The starting design is a nanobody that rests all three of its CDR loops on the target, the reductase subunit of glycine betaine monooxygenase (bmoB) from Chromohalobacter israelensis.

Target sequence: MTQNFFNPVTTQTWTNGRHNVRCVKVIQETWDVRTFCFMADQPVLFFFKPGQFVTLELEIDGEAVMRSYTISSSPSVPYSFSITVKRLPDGRVSNWLHENLQVGSELVVHGPVGDFNVIDYPADKVLMLSGGVGVTPLMSMTRWFFDTNANVDLQFVHSARTPRDIIFHRELEHIFSRIPDFRLHIVCERGDESGEPWAGFRGYLAQAMLELMVPDYLEREIFCCGPTPYMKAVKQVLKSNGFDMSHYHEESFGATPADVRADVEELAEQAEAEMEAVDTADMLQVEFSNSGKSIRIMPEETVHAAAAKLGLHIPKACGMGICGTCKVKKLAGEVTMEHNGGITEEDEADGYILSCCSTPKSHVAIEF

Starting nanobody: EVQLVESGGRLVRTGGSLRLSCAASGRTFDFESMSWFRQAPGKEREVVADINYDSGWTWHADFVKGRFTISRDNAKNTVYLQMNSLKPEDTAVYYCAREDSYNFGEYDHWGQGTQVTVSS

Residues are numbered sequentially along each chain, not by an antibody scheme. CDR3 reaches across target Arg67, Val133, Thr228 and Phe253, CDR2 covers target Tyr204 and the helix around Pro229, and CDR1 touches target Pro89. Every structure and outcome here comes from computation, and none has been measured in an experiment.

## Round 1: positions 53 and 103

What does Tyr53→Trp + Asn103→Tyr do, given that binder Tyr53 in CDR2 rests on target Arg161 and Asn103 in CDR3 on target Phe253?

Predicted binding is essentially unchanged, so the starting design remains the current lead. In a shifted pose, Tyr103 adds contacts with target Arg67 and Ser68, while Trp53 finds no steady partner. The two effects may offset each other.

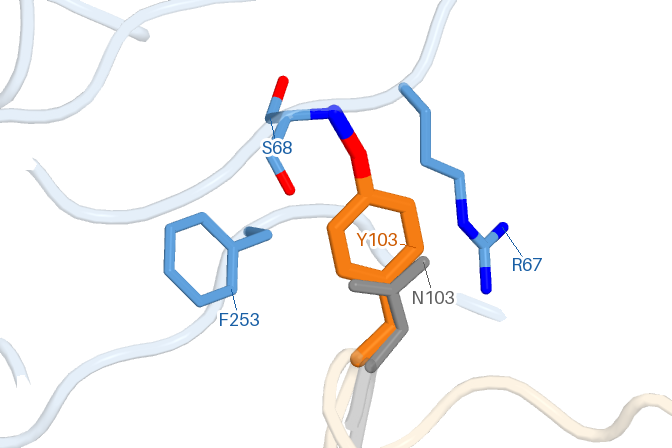
Asn103→Tyr beside target Arg67, Ser68 and Phe253, with the old side chain gray, the new one orange and target residues blue. These views use one predicted model apiece and draw its polar contacts as dashes; the discussion ignores those that don't recur across predictions.

## Round 2: position 103

How does Asn103→Tyr fare alone, at the same contact with target Phe253?

It underperforms in silico and is set aside. No reliable pose emerges, so contacts cannot explain the loss. The contrast with round 1 suggests that this tyrosine's effect depends on the rest of the binder.

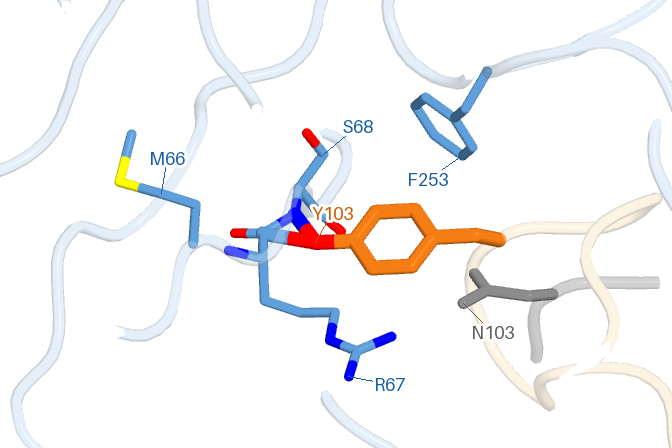
Asn103→Tyr with target Met66, Arg67, Ser68 and Phe253.

## Round 3: positions 31 and 103

What follows from Phe31→Tyr + Asn103→His, when Phe31 in CDR1 has no steady partner and Asn103 lies against target Phe253?

The result is a slight predicted gain, and this variant becomes the current lead. His103 keeps that contact, touches target Tyr69, and hydrogen-bonds to target Arg67 and the Ser68 backbone. Tyr31 still has no steady partner. A compact polar ring plausibly suits this partly polar, partly aromatic patch, though neither substitution is tested alone.

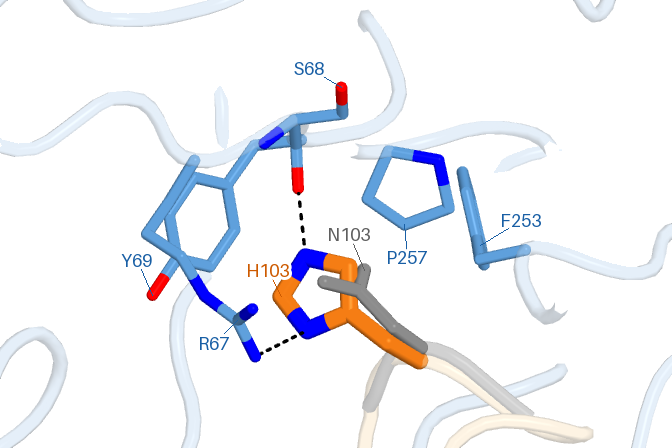
Asn103→His among target Arg67, Ser68, Tyr69 and Phe253.

## Round 4: position 103

What happens with His103→Gln, which replaces the ring lying against target Arg67, Tyr69 and Phe253?

Predicted binding is reduced, and histidine stays. Glutamine still bonds to the target's Ser68 backbone, but loses the hydrogen bond to Arg67 and the contact with Tyr69. A flexible amide may fill this site less well than histidine's ring.

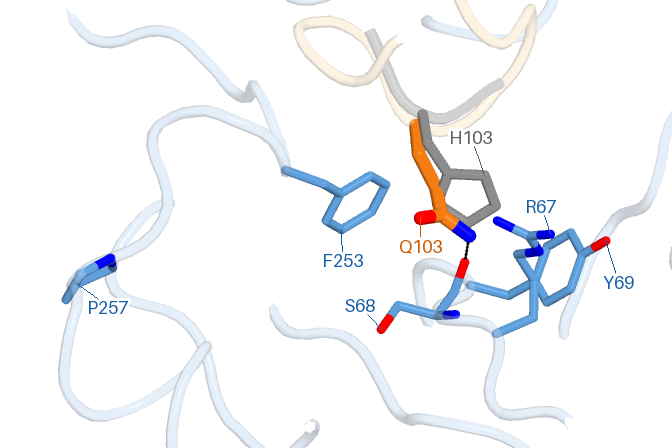
His103→Gln among target Arg67, Ser68, Tyr69 and Phe253.

## Round 5: position 32

Glu32 in CDR1 only grazes target Leu88, so what does Glu32→Tyr change?

It is predicted to strengthen binding and is carried forward. The pose shifts, with Tyr32 lying against target Leu88 and hydrogen-bonding to target Asp90. That aspartate also gains a hydrogen bond from binder Thr28 and a salt bridge from binder Arg98. Removing a negative charge probably eases the approach to this acidic spot.

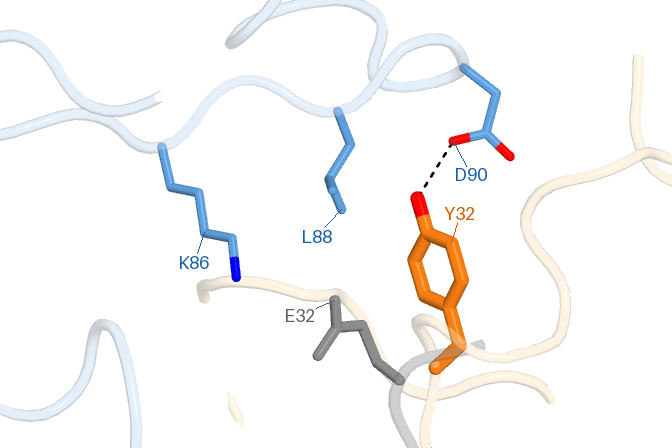
Glu32→Tyr near target Lys86, Leu88 and Asp90.

## Round 6: positions 56 and 57

What comes of Gly56→Leu + Trp57→Val in CDR2, where Gly56 hardly reaches target Tyr204 and Trp57 spans target Tyr204, Leu205, Pro229, Tyr230 and Ala233?

The pair is predicted to be tolerated, without displacing the current lead. In a shifted pose, Val57 keeps only target Tyr204 and Pro229, while Leu56 settles against the same tyrosine. The leucine may make up for some of the lost ring surface.

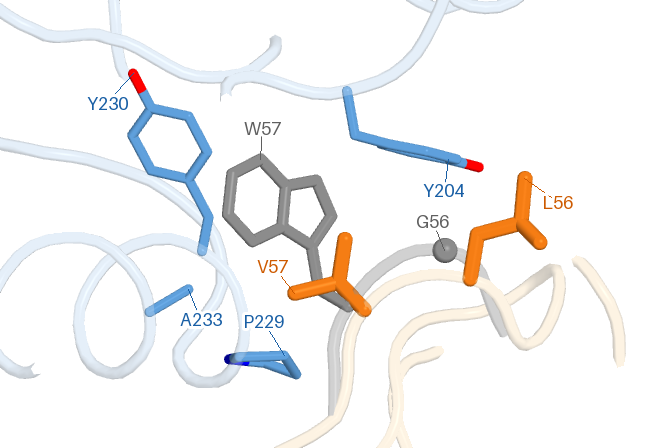
Gly56→Leu + Trp57→Val with target Tyr204, Pro229, Tyr230 and Ala233, the old binder overlaid on the new pose.

## Round 7: position 100

Asp100 in CDR3 forms a salt bridge with target Arg67. How does Asp100→Asn compare?

It brings a large predicted loss and is dropped. The binder can no longer be placed with confidence. Because asparagine keeps roughly the shape of aspartate but lacks its charge, the charge pairing is probably what matters.

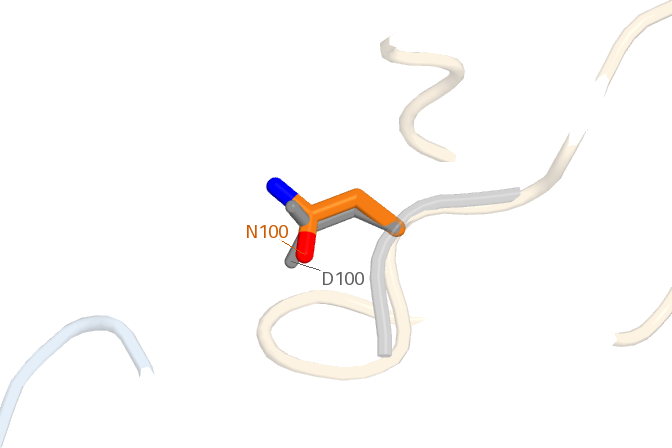
Asp100→Asn, with the old binder overlaid on the new pose.

## Round 8: position 30

What is the effect of Asp30→Trp, at a CDR1 position that just brushes target Arg161?

This substitution is predicted to weaken binding and is not kept. Trp30 does lie against the arginine, but the pose moves, and binder Tyr53 and Asp54 lose their hydrogen bonds to target Glu189 and Tyr204, respectively. Fitting the bulky ring may pull CDR2 out of position.

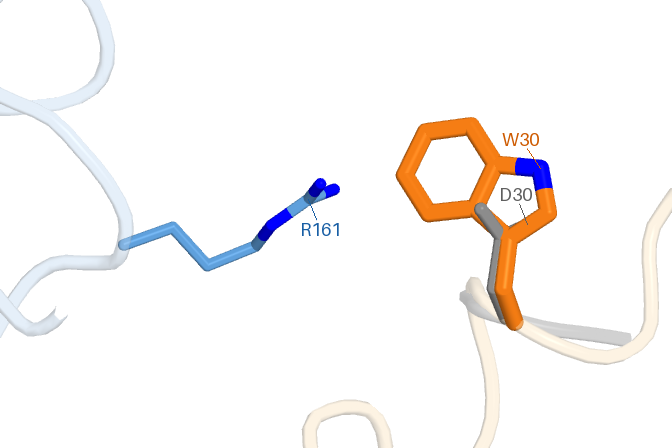
Asp30→Trp beside target Arg161, the old binder overlaid on the new pose.

## Round 9: positions 32 and 103

How does Tyr32→His + His103→Tyr fare, when Tyr32 engages target Leu88 and Asp90, and His103 engages target Arg67, Ser68 and Phe253?

Predicted binding is about the same, and the current lead stands. The pose shifts, and target Asp90 loses its contacts with binder position 32 and Arg98. Tyr103 keeps the histidine's neighbours but not its hydrogen bond to target Arg67. The contacts do not explain why these losses cost so little.

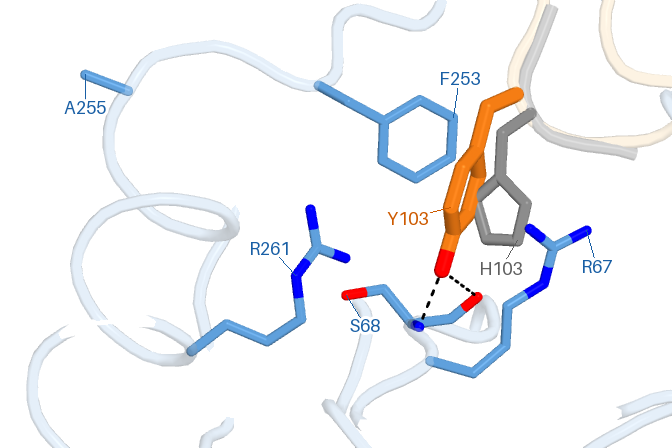
His103→Tyr with target Arg67, Ser68, Phe253, Ala255 and Arg261.

## Round 10: positions 52 and 57

What does Asn52→Ser + Trp57→Tyr do in CDR2, where both old residues touch target Pro229 and the tryptophan also covers target Tyr204, Leu205, Tyr230 and Ala233?

Predicted binding is greatly improved, making this the current lead. In an adjusted pose, Ser52 still touches target Pro229, while Tyr57 retains most of the tryptophan's packing and hydrogen-bonds to the target's Leu205 backbone. Binder Tyr31 and Tyr53 gain contacts with target Arg161 and Arg190, respectively. Two smaller side chains may let the loop seat more closely, but their contributions cannot be separated.

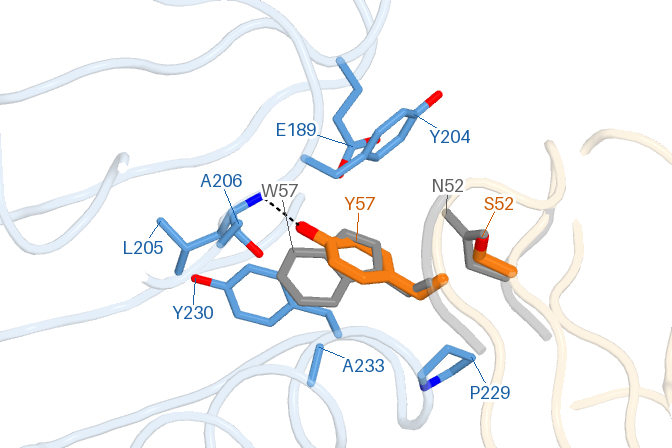
Asn52→Ser + Trp57→Tyr with target Tyr204, Leu205, Pro229, Tyr230 and Ala233.

## Round 11: positions 53 and 102

Binder Tyr53 meets target Arg161, Glu189 and Arg190, while Tyr102 in CDR3 rests on target Tyr69 and Val133. What about Tyr53→Trp + Tyr102→Gln?

There is no clear predicted gain or loss, and neither is adopted. Both new residues keep those partners, and Gln102 adds hydrogen bonds to the target backbone at Thr84 and Lys86. The shifted pose costs binder Tyr32 its bond to target Asp90, so gains and losses may balance.

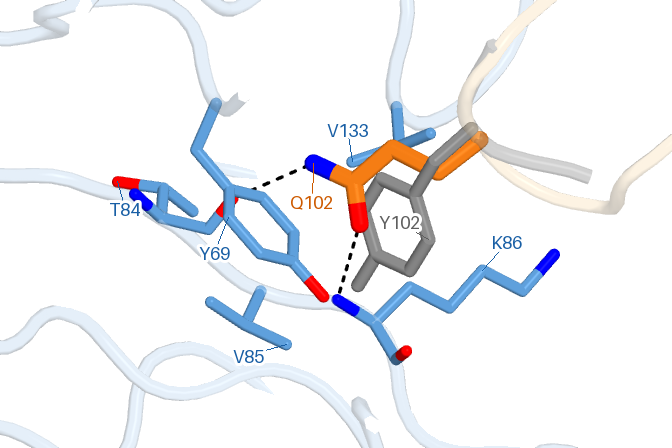
Tyr102→Gln with target Tyr69, Thr84, Lys86 and Val133, the old binder overlaid on the new pose.

## Round 12: positions 51 and 103

What results from Ile51→Trp + His103→Val, with Ile51 in CDR2 scarcely touching target Pro229 and His103 set against target Arg67, Ser68 and Phe253?

The pair is predicted to be severely damaging and is discarded. No dependable pose is found. Tryptophan might crowd the base of CDR2, or valine might fail to replace histidine's contacts, and either could be responsible.

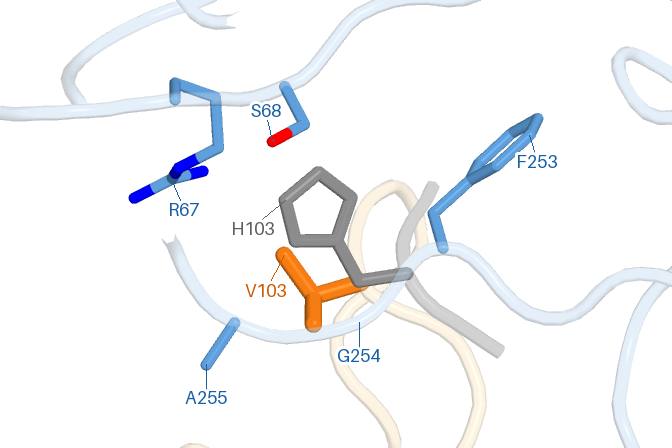
His103→Val with target Arg67, Ser68, Phe253, Gly254 and Ala255.

## Round 13: positions 99 and 106

In CDR3, Glu99 hydrogen-bonds to both the side chain and backbone of target Thr228, and Glu106 touches target Gly254. Where does Glu99→Ile + Glu106→Phe leave the design?

It underperforms the current lead by a wide margin in silico, so both glutamates stay. The binder's placement becomes uncertain. Isoleucine's side chain cannot form those hydrogen bonds, which is a plausible cause, although the phenylalanine may contribute.

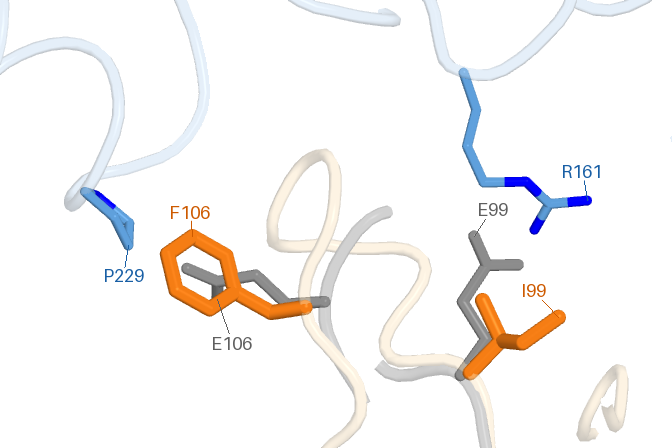
Glu99→Ile + Glu106→Phe with target Arg161 and Pro229, the old binder overlaid on the new pose.

## Round 14: positions 52 and 57

What happens with Ser52→Asn + Tyr57→Phe, when both old residues touch target Pro229 and the tyrosine also bonds to the target's Leu205 backbone?

Predicted binding is sharply reduced, and the current lead is retained. The variant has no trustworthy pose. Asn52 was compatible with Trp57 earlier, so phenylalanine's lack of a hydrogen-bonding group may matter. Yet Val57 also lacks one and was tolerated beside Leu56, which suggests that the combination of loop residues counts.

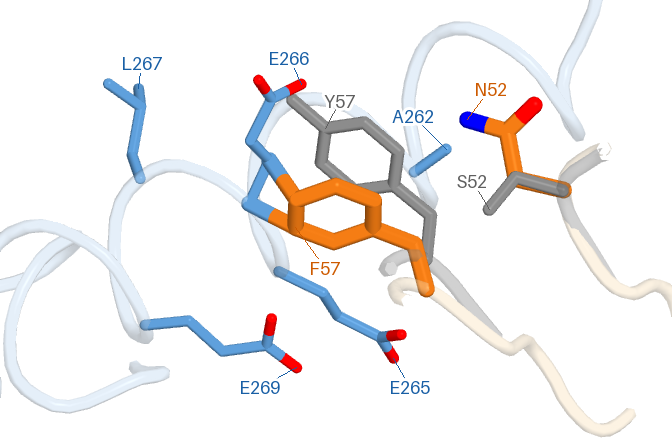
Ser52→Asn + Tyr57→Phe with target Ala262, Glu265, Glu266, Leu267 and Glu269, the old binder overlaid on the new pose.

## Which design ranks highest?

The round 10 design does, with a confidently modelled interface and a large predicted gain over the start. It carries Phe31→Tyr + Glu32→Tyr + Asn52→Ser + Trp57→Tyr + Asn103→His.

Final nanobody: EVQLVESGGRLVRTGGSLRLSCAASGRTFDYYSMSWFRQAPGKEREVVADISYDSGYTWHADFVKGRFTISRDNAKNTVYLQMNSLKPEDTAVYYCAREDSYHFGEYDHWGQGTQVTVSS

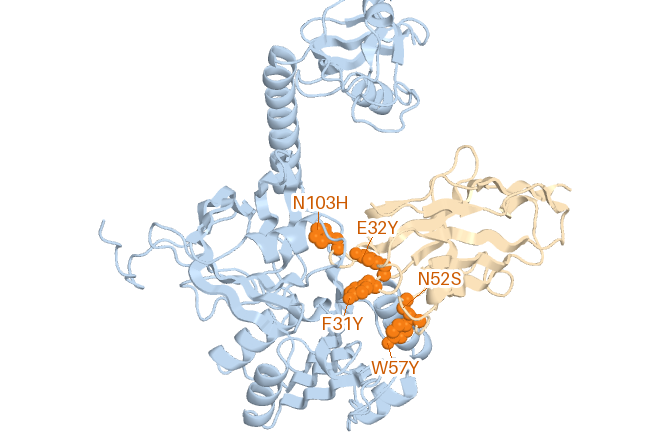
The final complex, with the target pale blue, the binder pale orange and side chains that differ from the start as orange spheres.

## What does this target want from a binder?

In CDR3, the predictions favor a negative charge at position 100, facing target Arg67, and histidine over glutamine at 103. They also support keeping Glu99 against target Thr228, though it is only changed together with Glu106. Binder Phe104 on target Val133 and Pro227, and binder Asp50 paired with target Lys232, also form part of the modelled interface but are untested.

In CDR2, they favor small Ser52 together with Tyr57, whose ring covers the target's Pro229 helix and whose hydroxyl can reach its Leu205 backbone. In CDR1, they prefer tyrosine to an acid at position 32, beside target Asp90. Binder positions 53 and 102 appear more permissive.

The predictions argue against neutralizing binder Asp100 or placing tryptophan at position 30. They also disfavor three pairings in the binder: Trp51 with Val103, Ile99 with Phe106, and Asn52 with Phe57.